# Substitutions in a minibinder against a GST C-terminal domain-containing protein

The target was a bacterial GST C-terminal domain-containing protein.

Target sequence: MHGYVVQWYFDEVGASGPDYYPEPLQAGIDELNERIYRTVNNGVYKSGFATTQEAYRDAVTDLFGTLDLLEERLATRRYLLGTKITEADWRLFTTLVRFDPVYYGHFKCNVRQLVDYPNLWGYTRDLYQHPGIAGTVDIPYIKAHYYGSHETINPYRIVPVGPEIDFTIPHDRSRLSG

Starting binder: GEEVELSKEEFDEVLREMFREEFKYMGFSDEDIDKLLSSFFFESFVQFFINNNGSLLFLIIFQRNLKKVLKRREERR

Predicted starting complex, target first:
Amino acid sequence: MHGYVVQWYFDEVGASGPDYYPEPLQAGIDELNERIYRTVNNGVYKSGFATTQEAYRDAVTDLFGTLDLLEERLATRRYLLGTKITEADWRLFTTLVRFDPVYYGHFKCNVRQLVDYPNLWGYTRDLYQHPGIAGTVDIPYIKAHYYGSHETINPYRIVPVGPEIDFTIPHDRSRLSG
Amino acid sequence: GEEVELSKEEFDEVLREMFREEFKYMGFSDEDIDKLLSSFFFESFVQFFINNNGSLLFLIIFQRNLKKVLKRREERR
């Protein structure tokens, strides 16, 4: 298994691939990664698997608090650290691309949809449309996985028919220096 | 791209470098990280990461840790 994964991934990424963790930005990336992991990437899971109302409320509050801050940050920055894509952007992207199809309903992250965040929605489309990225996102597969894997949340494994979401809609993020 | 072949041991070294950082983001102490990295269930943690974050994020983080391991391999000569 590992040998096949190594050959395949090296062809896709390669040793000469983009540097998403450049040394001058590492401190900023690490700070964003910590907050994004704690409140967003893991925050959606804390919300969905919460067993008390208080734990759910705390997780959802932290999650949307961070999303609101990132929405404001992206009003003037094409990417989280400025004009260059970094690892922090790809880390956030993993949750954003799944947000409306899965986390909004399945994990009760329902305060606001991604499509209702003008800057986060445009940002997600900007990253999705970056060369090589669309092929890594299979929404039907992602929905089947999540809705079929969590017996305590979705015991009958019903996959919702929506939302209809189109990551290929043109965005205006190139207006931000970069 | 450039093709790079790794032994199983080298591949596992890259994974452990990668997941040391990820476990730090999760808030584990260095002592607990050492235990997690040596755990019988470590490969299950890796598969969980890929299933829940996708192959793109895995590849990006794997690539930068691959560079560390390849540098160490060259230096051991």

All structures and binding effects described here were predicted by computation, not measured.

## Helices 1 and 4 and their neighbours

The first candidate carried V4I, M18I and I60V, and was predicted to hold the target more loosely than the starting design, which remained the running best. The smaller V60 still lay against target Y20 and W90 and also met E87. Binder position 4 only grazed the target and position 18 made no lasting contact, so the contacts left the decline unexplained.

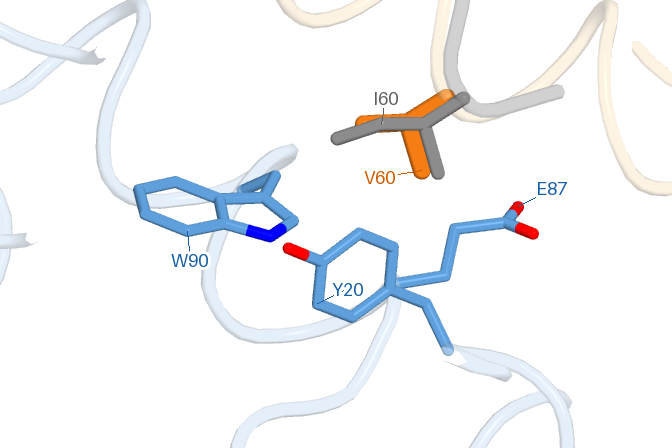
I60V beside target Y20, E87 and W90, with the old side chain gray, the new one orange and target residues blue. These views use one predicted model apiece and draw its polar contacts as dashes; some don't hold up in repeat predictions, and the text doesn't count them.

For the F11Y and S55I candidate, the modelled interface bound about the same, and neither substitution was kept. In helix 1, Y11 rested on target V6 as phenylalanine had, suggesting room for the hydroxyl. Binder position 55 stayed out of steady contact, while N52 lost its packing against target Y45.

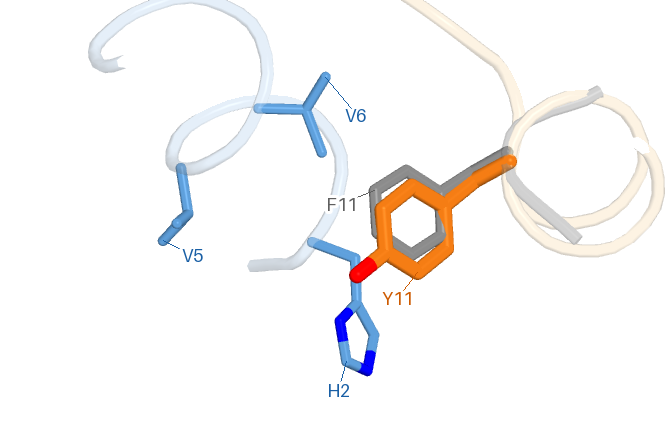
F11Y with target H2, V5 and V6.

With N53Y, I61H and K67W, the predicted hold was far weaker, and no reliable pose emerged. Binder I61 had leaned on target E87, whereas N53 and K67 had only brushed the surface. Bulky rings may have crowded the interface, or histidine may have been too polar a replacement for isoleucine.

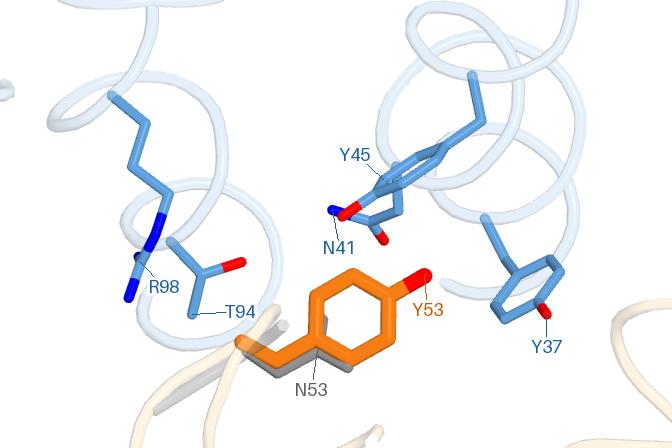
N53Y with target Y37, N41, Y45, T94 and R98.

After Y25L, M26Q and F28Y, the binder was predicted to hold on more tightly, and this became the running best. L25 gave up tyrosine's hydrogen bonds to target D30 and N33 but kept the packing against N33, E34, Y37 and R91. Binder Q26 lay on target Y37 as methionine had, and Y28 made no steady contact. A compact side chain at 25 may have mattered more than hydrogen bonding, although no substitution was tested alone.

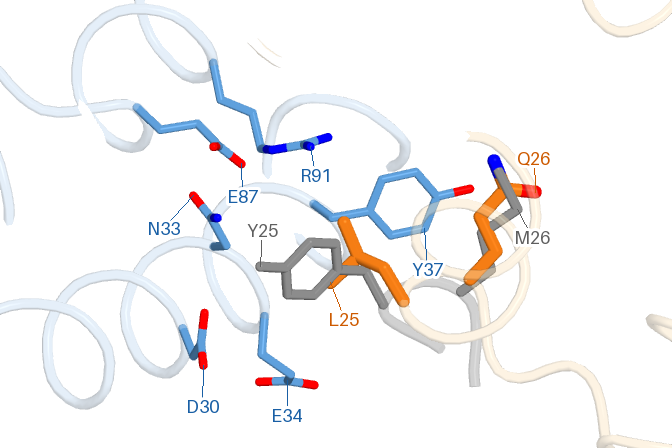
Y25L and M26Q with target D30, N33, E34, Y37 and R91.

The V4E, F11E and Q26F candidate was computed to bind far worse and could not be placed with confidence. In the running best, F11 had rested on target Y9 and Q26 on target Y37. A charge in place of a nonpolar contact at 11, or a rigid ring at 26, could have been responsible.

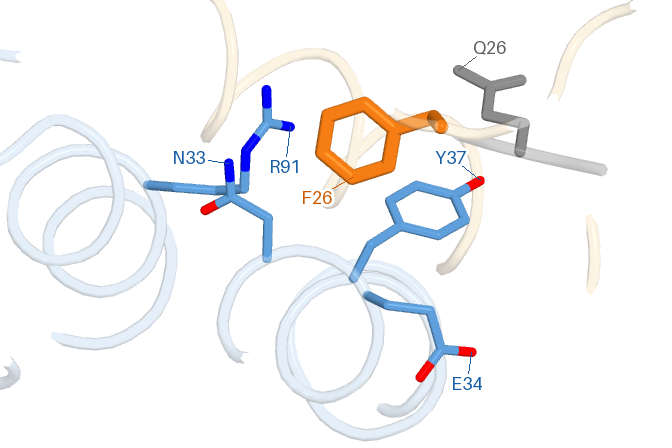
Q26F laid onto the earlier design's pose, with target N33, E34, Y37 and R91.

With F11L and F48I, the predicted hold was essentially unchanged, and the running best stood. L11 only skimmed target V6, where phenylalanine had packed against Y9, and binder position 48 had no steady contact either way. The ring at 11 therefore seemed dispensable here.

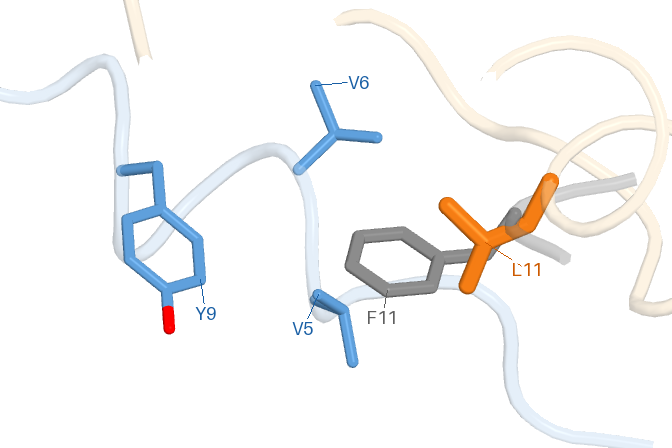
F11L with target V5, V6 and Y9.

After E5R and Q26N, the binder was expected to hold on more loosely. The shorter N26 still lay against target Y37 and added a hydrogen bond to it, but binder L56 lost contact with target T136. Binder position 5 stayed clear of the interface. The new hydrogen bond evidently did not outweigh whatever the pair cost.

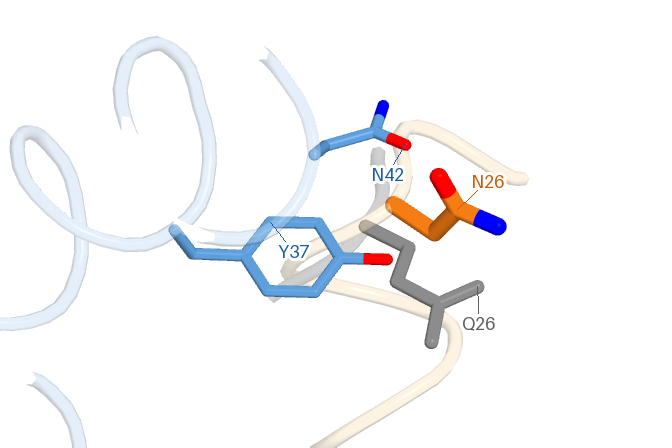
Q26N with target Y37 and N42.

For E3Q, R64K and L66D, predicted binding was far worse, with no dependable pose. Of the replaced residues only R64 had engaged the target, packing against its Y21 and forming a salt bridge with its E87. Lysine keeps the charge but lacks arginine's flat guanidinium group, and aspartate at 66 may also have destabilized helix 4.

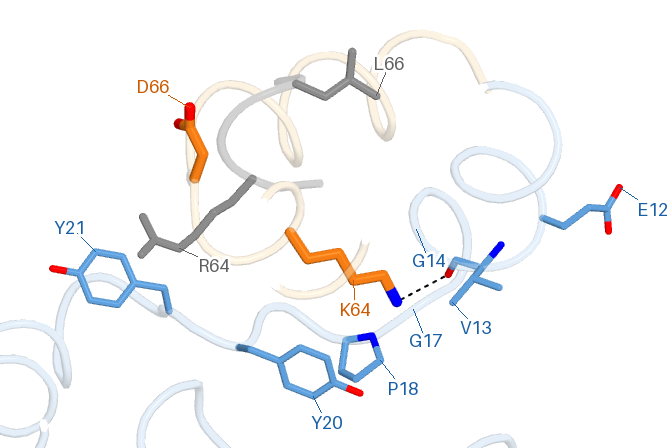
R64K and L66D with target V13, G14, Y20 and Y21.

## Helix 3 and the start of helix 4

In the N52K and I61L candidate, the modelled hold was stronger, and both substitutions were carried forward. K52 exchanged asparagine's hydrogen bond to target Y45 for packing against N41 and Y45, plausibly through its long aliphatic stem. Binder F48 also settled onto target Y45, while L61 preserved the contact with target E87. The added packing offered a likely explanation, though L61 could have contributed.

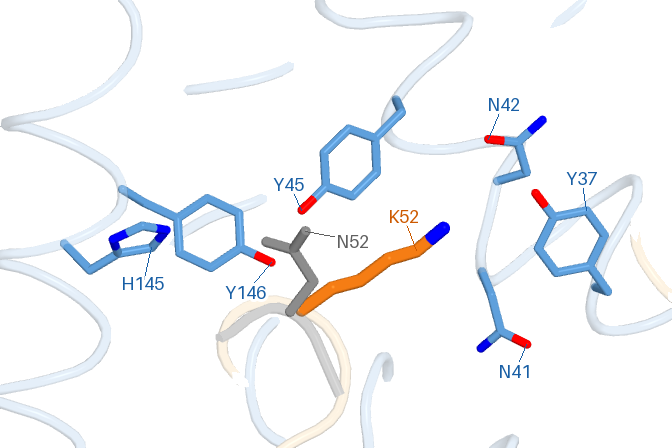
N52K with target N41, Y45, H145 and Y146.

After E3T, N51E and S55I, the binder was predicted to grip more tightly, giving a new running best. I55 packed against target T136, which serine had scarcely reached, and threonine's methyl group suits such a nonpolar partner. Binder E51 stayed on target H145, T3 traded a hydrogen bond to target Q7 for packing, and Q63 gained contact with target F10. S55I had brought no gain alongside F11Y, so any benefit from it probably depended on its surroundings.

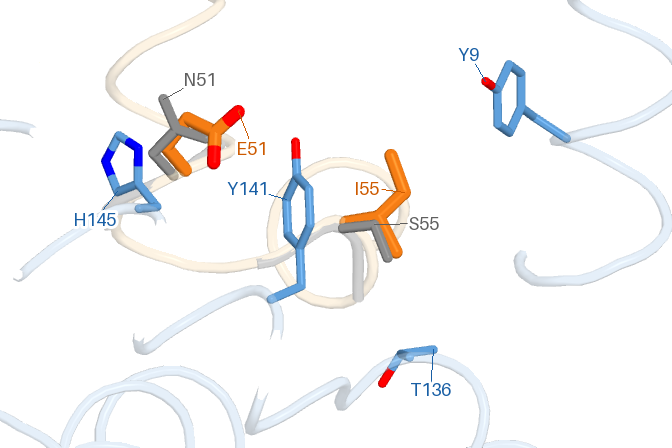
N51E and S55I with target Y9, T136, Y141 and H145.

## The N-terminal loop and the faces of helices 1 and 4

For E2P, L6F and I60V, the computed interface bound much as before, and the candidate was set aside. Binder position 6 shifted from target V6 to Q7, while V60 stayed on target Y20 and W90. Gains elsewhere, such as binder L56 meeting target F93, may have balanced losses such as binder N53 leaving target T94.

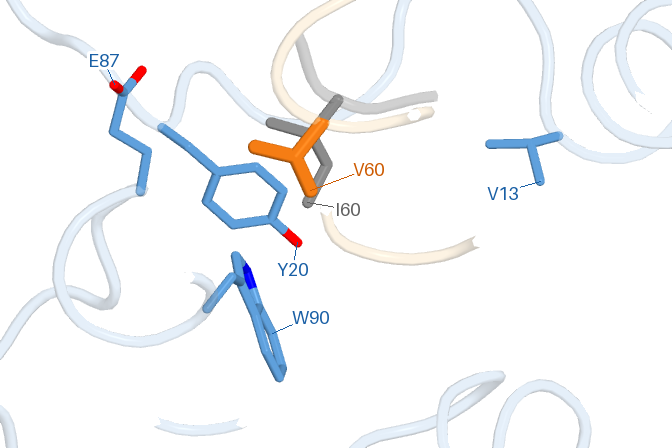
I60V with target V13, Y20, E87 and W90.

With E2K, Q26N and L61M, the predicted hold was weaker. N26 stayed on target Y37 and hydrogen-bonded to N42, and binder M61 still met target E87, but Q63 lost target F10. Binder position 2 remained peripheral. Asparagine at 26 had again accompanied a decline despite a new hydrogen bond, suggesting that glutamine's longer reach fitted better.

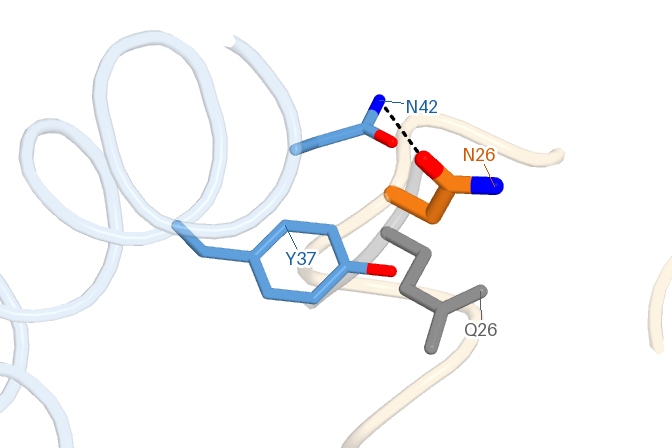
Q26N with target Y37 and N42.

After V4I, E17G and I60V, the binder was modelled to hold about as tightly as the running best, which was retained. I4 made a backbone hydrogen bond with target V6, V60 kept target Y20 and W90, and G17 had no steady contact. This cast suspicion on M18I in the first candidate, which shared V4I and I60V, although the surrounding sequence differed.

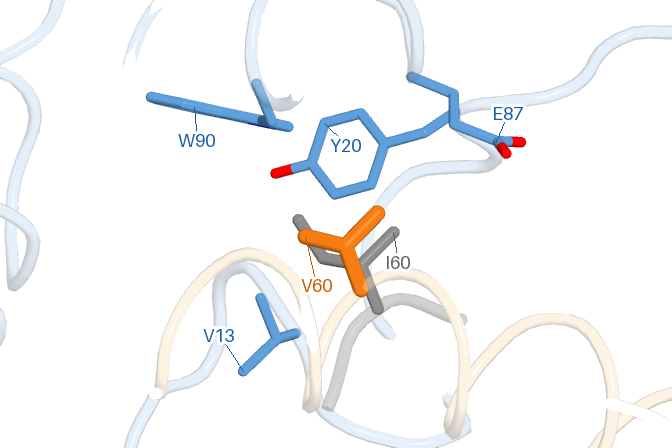
I60V with target V13, Y20, E87 and W90.

The L25Y and V46I candidate was predicted to bind far worse. The restored tyrosine lay against target N33, Y37 and R91, but lost E34 and did not recover its original hydrogen bonds. Binder position 46 had no steady contact, making the ring's bulk the likelier cause, though an effect of V46I on the fold remained possible.

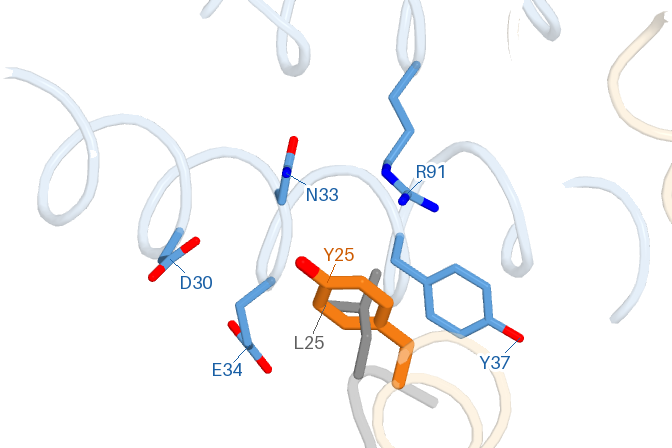
L25Y with target D30, N33, E34, Y37 and R91.

With F11Y, I60V and R77Q, the expected hold was about the same, and nothing was carried forward. Y11 kept target V6, V60 kept target Y20 and W90, and Q77 stayed out of contact. Although some contacts shifted elsewhere, valine again seemed large enough for this aromatic patch.

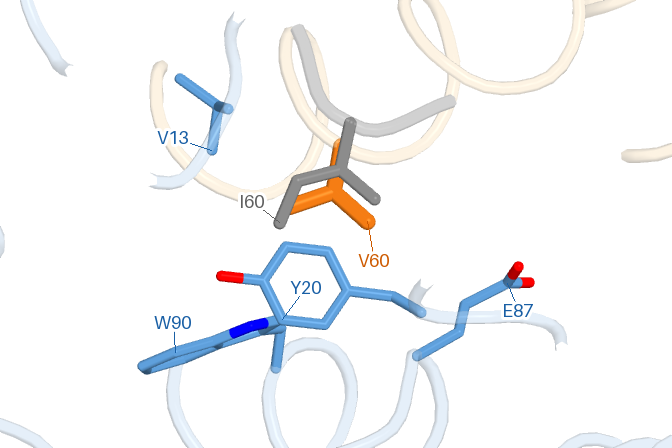
I60V with target V13, Y20, E87 and W90.

After L61P and F62W, the binder was predicted to hold far more loosely, and its placement was uncertain. L61 had rested on target E87, and F62 had just grazed target V6. Proline lacks the backbone hydrogen that a helix needs and probably disrupted helix 4, though the larger tryptophan could also have interfered.

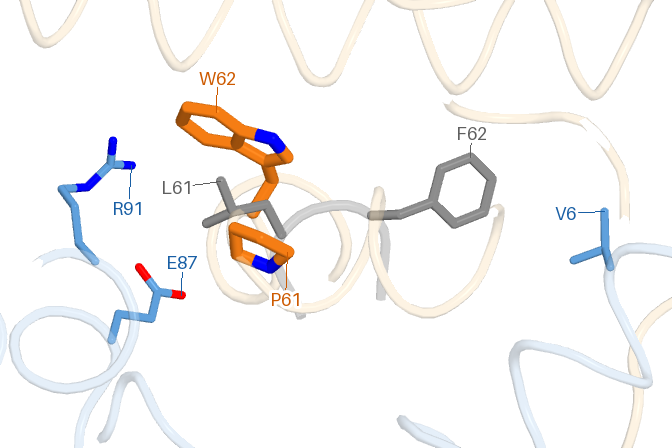
L61P and F62W laid onto the earlier design's pose, with target V6, E87 and R91.

For L25Y, N53Q and Q63K, the modelled interface bound worse. Y25 hydrogen-bonded to target D30 and N33 but left Y37, and binder position 53 moved from target T94 to N41. Binder K63 bonded to the backbone of target G14 and G17 but lost F10, while binder I55 came off target T136. Added polar contacts apparently failed to repay the lost packing.

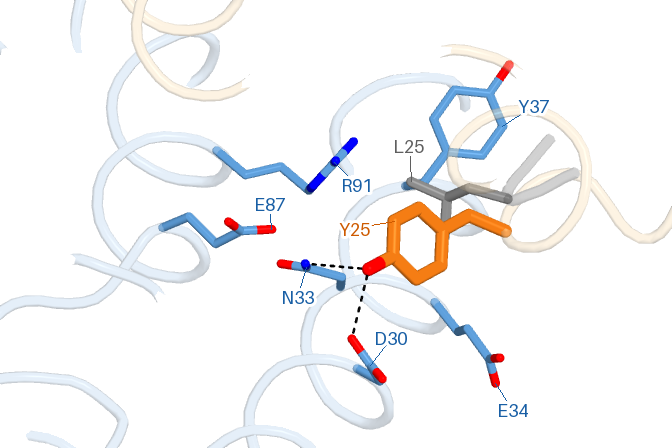
L25Y with target D30, N33, E34, Y37, E87 and R91.

In the E5M, E22S and L25M candidate, the predicted hold was far weaker. S22 replaced glutamate's salt bridge to target R91 with a hydrogen bond to Y37. Binder M25 lost target E34 and L57 lost target W90, although M5 gained target V5. Removing the charge partner of target R91 was a plausible cause, but it was not isolated.

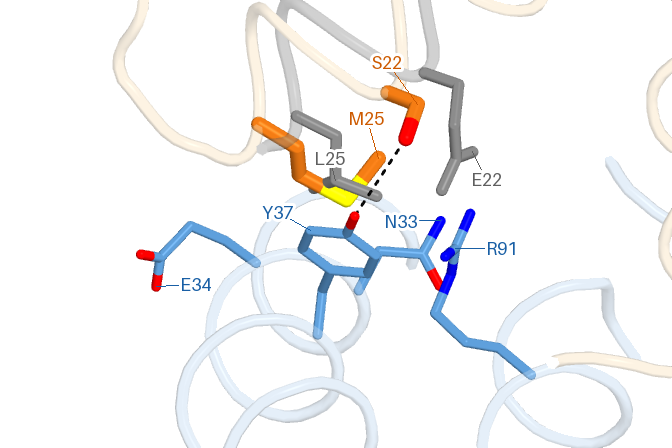
L25M and E22S with target N33, E34, Y37 and R91.

## The whole interface

The best design overall carried E3T, Y25L, M26Q, F28Y, N51E, N52K, S55I and I61L. It was predicted to bind far better than the start, with a confidently modelled interface.

Final binder: GETVELSKEEFDEVLREMFREEFKLQGYSDEDIDKLLSSFFFESFVQFFIEKNGILLFLILFQRNLKKVLKRREERR

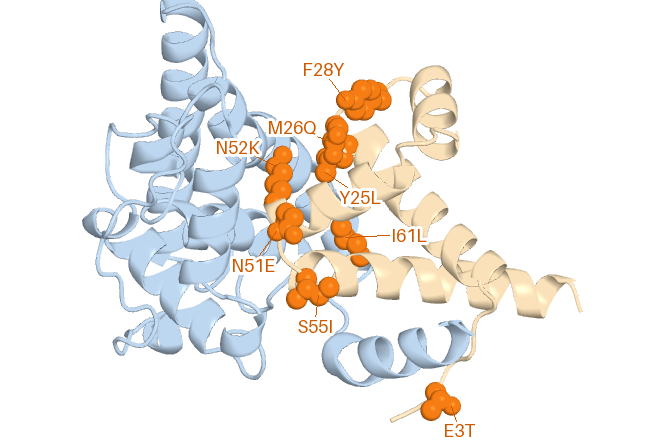
The final complex, with the target pale blue, the binder pale orange and side chains that differ from the start as orange spheres.

The predictions favored an unbroken helix 4 with an aliphatic face: I55 on target T136, L56 and L57 on target W90, L59 on target Y9, isoleucine or valine at 60 on target Y20 and W90, and L61 on target E87. Around it, they favored salt bridges from binder E22 to target R91 and from binder R64 to target E87, with Q63 reaching target F10 and the G14 backbone. Near target Y37, the preferred binder residues were leucine at 25 and glutamine at 26, while a long lysine at 52 suited target Y45. Binder position 11 accepted phenylalanine, tyrosine or leucine.

With the caveat that substitutions always came in groups, the predictions argued against tyrosine or methionine at 25, asparagine or phenylalanine at 26, glutamate at 11, larger residues at 53, proline or histidine at 61, and replacing E22 or R64. They generally favored close packing over extra hydrogen bonds gained at its expense.